Interviewer: The target is a PEP-CTERM sorting domain-containing protein from Massilia: MGFASTAHSQVTNHTATMSGPNEAPPNSSPGTGAATLLINENFNEIRLQVDFTGLTAPTVAAHIHCCTPPPGTAPAATPLPAFPDFPLGVTSGSYDMTFDLLSPGTYNPAFIEAAGGTVALAATELVEGIRAGEAYFNIHTSAYPAGEIRGFLVAAPIPEPATYAMWGLGLVALAGAGRWRQRSSYKAARPA

The starting design is a 64-residue minibinder: SQQEQRERDKRYIEAFGIILPALFKKVVDAIKEGAPESEIRSLTQEFIDNYDVFIFLVKRYLAQ

Structure prediction before any mutation:
Amino acid sequence: MGFASTAHSQVTNHTATMSGPNEAPPNSSPGTGAATLLINENFNEIRLQVDFTGLTAPTVAAHIHCCTPPPGTAPAATPLPAFPDFPLGVTSGSYDMTFDLLSPGTYNPAFIEAAGGTVALAATELVEGIRAGEAYFNIHTSAYPAGEIRGFLVAAPIPEPATYAMWGLGLVALAGAGRWRQRSSYKAARPA
Amino acid sequence: SQQEQRERDKRYIEAFGIILPALFKKVVDAIKEGAPESEIRSLTQEFIDNYDVFIFLVKRYLAQ
């Protein structure tokens, strides 16, 4: 049974190109980043991959914000001040973590409340917001505490078949709903 | 462990010391510049959400 017998029909991919000109208000930061977010509804999972470089100051926060059409702003949907183990105190780094859409720890509690007070409603709001192009990834630094770089998540081609086939074929013990499987190796942050 | 959590909480509290003043200023500046109501509401909510987490962490830190 693995992850899911029909994973292909419910797997969608989204990417954001993060920059200072995309911030609100826009800024001239030379920092850049890319965020990739794979949604697998068969296992109630999102996998977030982020790479960033050239930030002008050390990171202090990172989030997905939802929900607003570009170029608007919205509150953080994900935990404050940052995703678990997201590299803080650095000017470049990478992050790769899978989250359970049905875990309250995946969300900012205020986002759960705003969505209607349940994790199921928060998951619906976030997934629909991402698919509508109304969610963005944002990185905050000590030079830009209100945000140095951001980018809206937009639909993108699903990664090579081997990657999502592994998701779809999955392992019973590794099912994304299991909390012990949400912990991957901590990523070393590159020094500021 | 409780010690690891306390050290993590302290680091987050320190990050909020940078974040919160900037978010507060964004709200005030948006009002001064006549930004749309929806923008002011969004910025205000962002400040409130960060403030609530900060207060929770400080209360937990003091309880230990």

Where do they meet?

Designer: The binder's first helix lies against a largely nonpolar target surface that includes V60, L80, P81, L88 and P145. Its second helix reaches target T73, L80 and A110. All structures and outcomes here are computed predictions, untested by experiment.

Interviewer: Binder I18, in the first helix, touches target S142 and P145. True or false: with I18L, it binds less well than the start.

Designer: False; it is predicted to bind far better, and becomes the baseline. Leucine keeps both partners, while binder A22 gains target A146 and binder D49 hydrogen-bonds to target N108. The different branching may let both helices settle better.

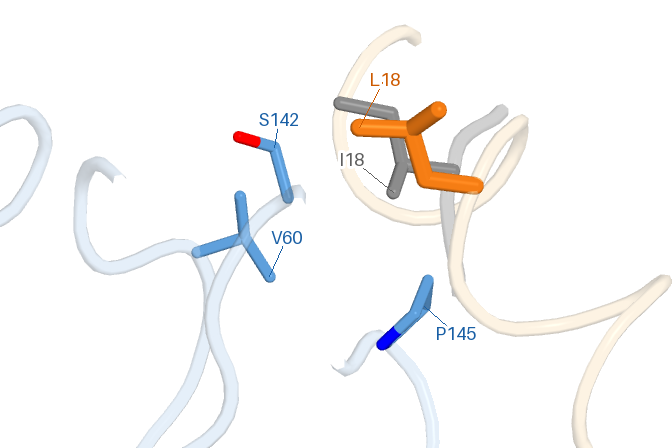
I18L, with the old side chain gray, the new one orange, and target V60, S142 and P145 blue. The close-ups each come from a single predicted structure, whose polar contacts are dashed; some don't hold up in repeat predictions, and the text doesn't count them.

Interviewer: Binder F16 contacts target L80 and P81. In the second helix, Q45 meets target P75, and E46 grazes H65, A74, P75 and H140. Does F16S+Q45N+E46D reduce affinity?

Designer: Yes, predicted affinity drops sharply. D46 rests against P75, but N45 only brushes it, S16 has no lasting contact, and the bond to N108 disappears. Losing the ring may matter, though no mutation is isolated.

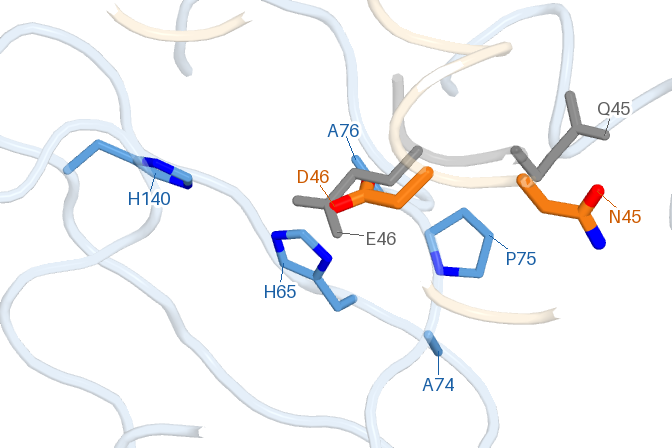
E46D and Q45N beside target H65, A74, P75, A76 and H140.

Interviewer: Binder S42 hydrogen-bonds to the backbone of target T73. Would S42E make a stronger or weaker binder?

Designer: Much weaker in the prediction, with no reliable placement. Glutamate cannot donate a hydrogen bond as serine can, which may be the trouble.

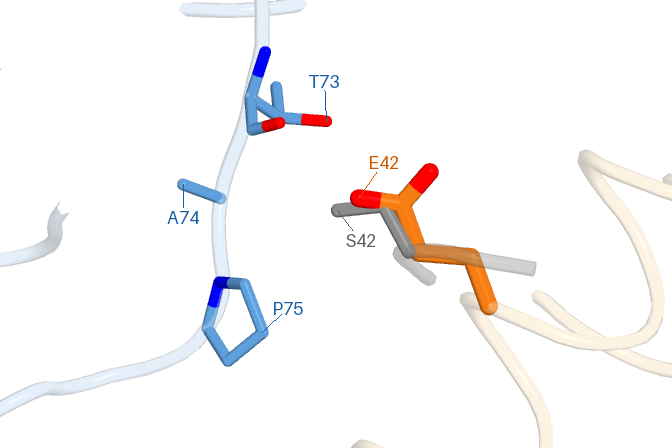
S42E beside target T73, A74 and P75.

Interviewer: Binder Y12 touches target P81 and L88, D49 bonds to N108, and N50 skims L80. True or false: Y12I+D49Q+N50R binds less well than the baseline.

Designer: True, predicted binding is far poorer, and the arrangement is uncertain. The lost ring or the shifted charges could each be responsible.

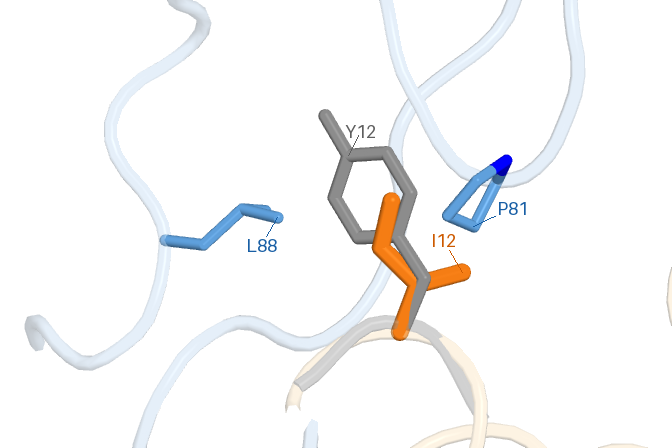
Y12I overlaid on the earlier complex, near target P81 and L88.

Interviewer: Binder F16 and V53 share target L80, F16 also meets P81, and L18 meets S142 and P145. Does F16R+L18K+V53G reduce affinity?

Designer: Yes, the modelled loss is large, and no dependable complex emerges. Trading nonpolar side chains for two charges and a glycine probably strips away hydrophobic contact.

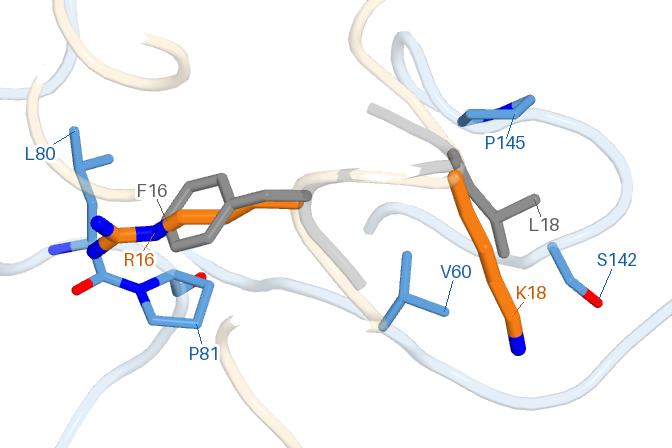
F16R and L18K overlaid on the earlier complex, near target V60, L80, P81, S142 and P145.

Interviewer: Would L18Y alone, at that spot by target S142 and P145, be stronger or weaker?

Designer: Far weaker, as computed, with no trustworthy contacts to inspect. Tyrosine may be too bulky where leucine fits.

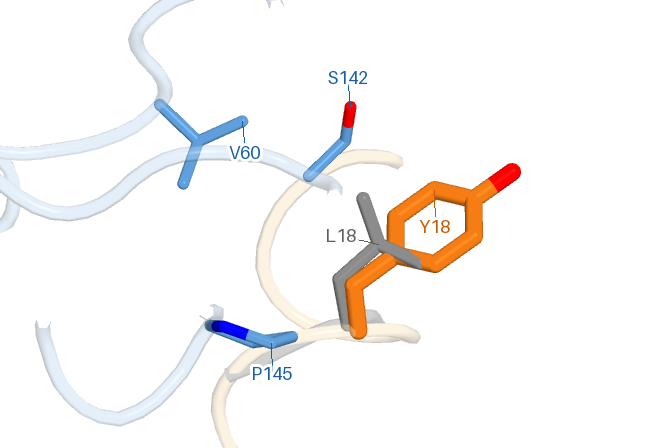
L18Y overlaid on the earlier complex, near target V60, S142 and P145.

Interviewer: Binder Y12 lies against target P81 and L88, while K32 and E39 have no regular partners. True or false: Y12F+K32E+E39Q binds less well.

Designer: False; it is predicted to bind better, and all three mutations join the baseline. F12 keeps only P81, and E32 and Q39 make no persistent contact, so the contacts don't explain the gain.

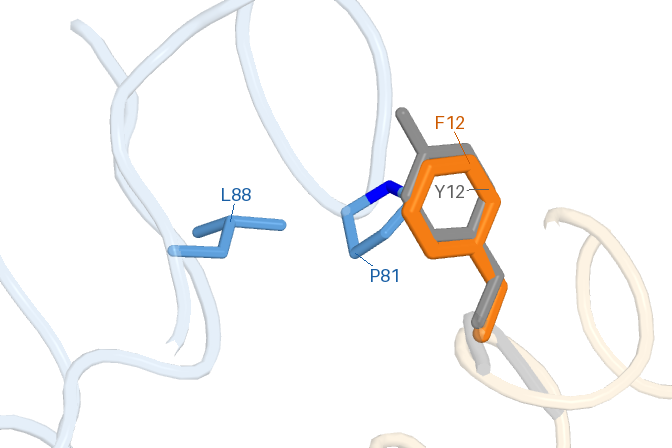
Y12F beside target P81 and L88.

Interviewer: Binder I19 sits against target V60. Does I19L reduce affinity?

Designer: Yes, predicted affinity falls steeply, and the binder's placement becomes doubtful. The two residues are equally large, so isoleucine's shape probably matters here. The swap that helps at 18 hurts one position along.

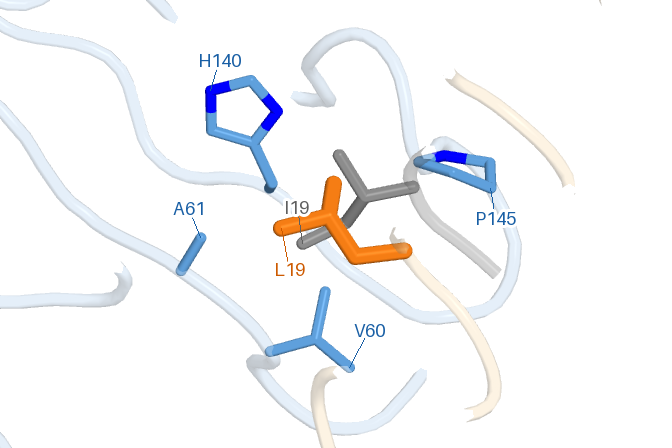
I19L beside target V60, A61, H140 and P145.

Interviewer: Binder E46 only brushes target H65, A74, P75 and H140. With E46K, stronger or weaker?

Designer: Much weaker by prediction, without a well-defined complex. A positive charge may suit those histidines poorly, despite the light contact.

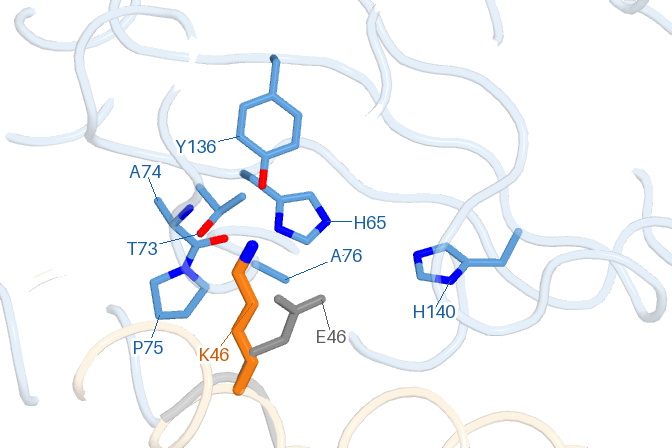
E46K overlaid on the earlier complex, near target H65, A74, P75, Y136 and H140.

Interviewer: Binder F12 touches target P81, A15 grazes V60, and Q45 meets P75. True or false: F12W+A15L+Q45I binds less well.

Designer: True, it is expected to bind far less well, and its position is unresolved. Larger side chains at 12 and 15 may crowd the interface, but losing Q45 could also contribute.

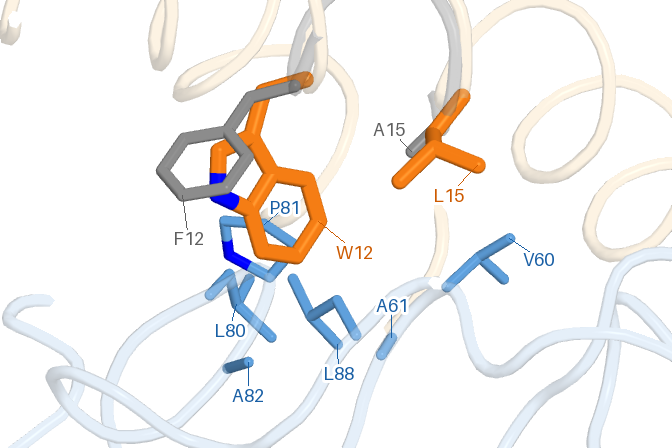
F12W and A15L overlaid on the earlier complex, near target V60, L80, P81 and L88.

Interviewer: Binder S42 still bonds to the backbone of target T73. Does S42N reduce affinity?

Designer: No, it raises predicted affinity and is carried forward. Asparagine keeps that bond and adds contact with target A74 and P75. Its amide probably fills more space while remaining a donor, which glutamate is not.

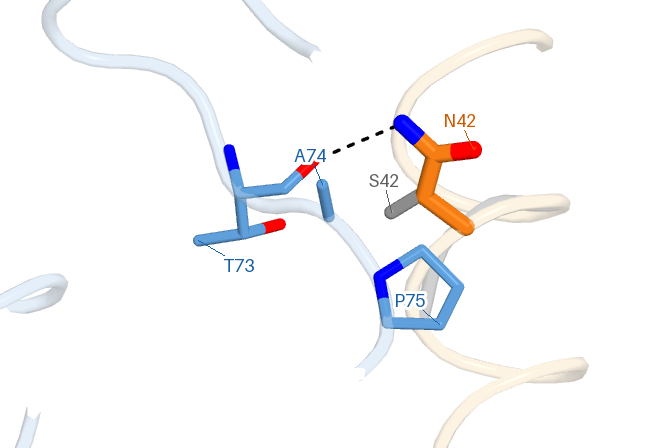
S42N beside target T73, A74 and P75.

Interviewer: Back to binder L18, against target S142 and P145. Would you call L18F stronger or weaker?

Designer: Far weaker, as modelled. Yet F18 keeps both partners, binder F12 gains target L88, and A15 closes on V60, so the contacts don't account for it. Given tyrosine's result, a ring may simply fit badly here.

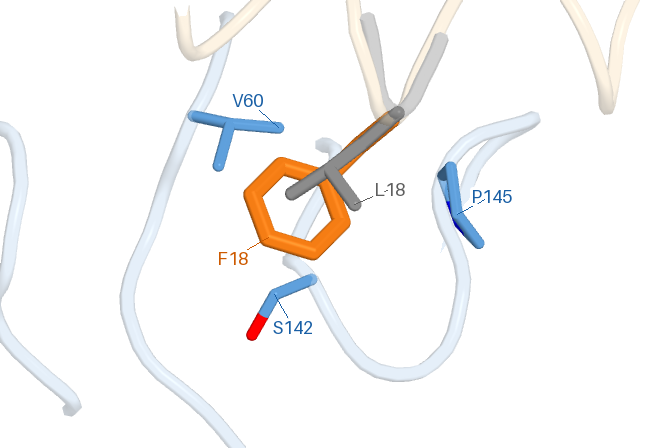
L18F beside target V60, S142 and P145.

Interviewer: Binder F16 touches target L80 and P81, E37 has no consistent partner, and N42 engages T73, A74 and P75. True or false: F16L+E37P+N42S binds less well.

Designer: True, by a wide predicted margin, with no convincing arrangement. The variant undoes the favorable asparagine, removes a ring and puts proline in the second helix; any of these might contribute.

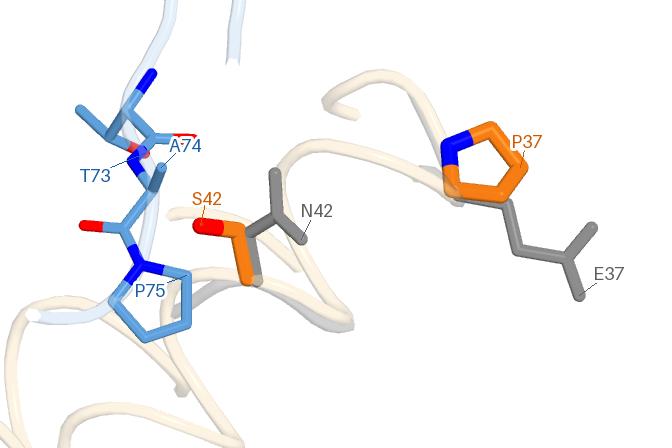
N42S and E37P overlaid on the earlier complex, with target T73, A74 and P75.

Interviewer: Binder A22 nestles against target P145 and A146. Does A22E reduce affinity?

Designer: Yes, computed affinity drops greatly. E22 keeps both partners, but binder L23 loses target A146. A long, charged side chain probably suits this nonpolar patch poorly.

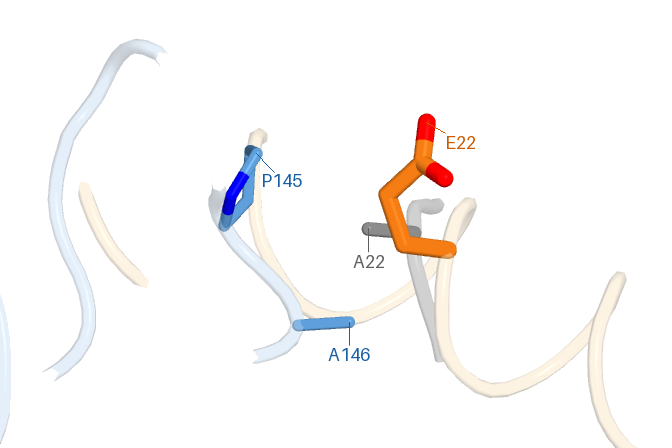
A22E beside target P145 and A146.

Interviewer: Binder F16 rests on target L80 and P81. Would F16Y be stronger or weaker?

Designer: Stronger in the prediction, so it becomes the baseline. Y16 keeps P81 and loses L80, while binder F12 gains target A82 and L88, and A15 settles against V60. The hydroxyl shows no bond to the target, so the benefit may come from a shift in how the helix sits.

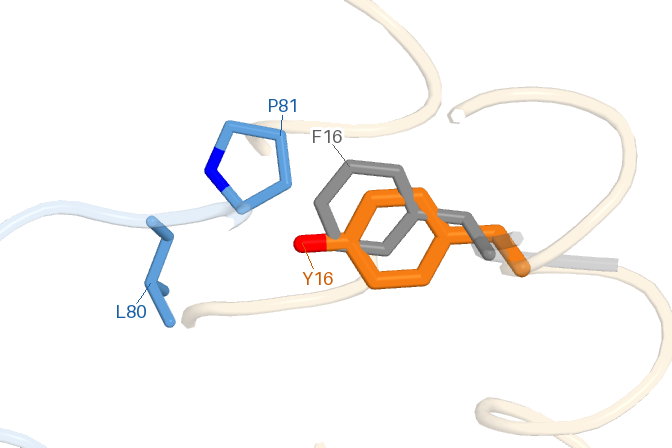
F16Y beside target L80 and P81.

Interviewer: Which design is best overall?

Designer: The one with Y12F+F16Y+I18L+K32E+E39Q+S42N, predicted to bind far better than the start: SQQEQRERDKRFIEAYGLILPALFKKVVDAIEEGAPESQIRNLTQEFIDNYDVFIFLVKRYLAQ

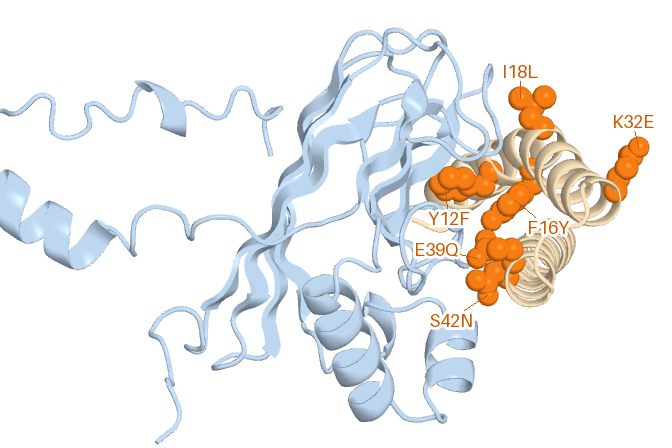
The final complex, target pale blue and binder pale orange, with side chains that differ from the start as orange spheres.

Interviewer: What does this target want from a binder?

Designer: On the first helix, the predictions favor aromatic F12 and Y16 around target P81, leucine at 18 against S142 and P145, isoleucine at 19 against V60 and P145, and alanine at 22 against P145 and A146.

On the second, they favor asparagine at 42, bonding to the backbone of target T73. In the final model, binder Q39 also bonds to T73, D49 bonds to N108, Q45 touches P75, and N50 and V53 cover L80, though none of these is tested alone.

They argue against rings at 18, leucine at 19, glutamate at 22 or 42, and lysine at 46. Removing the ring at 12 or 16 also looks risky, but that evidence comes only from combined mutations.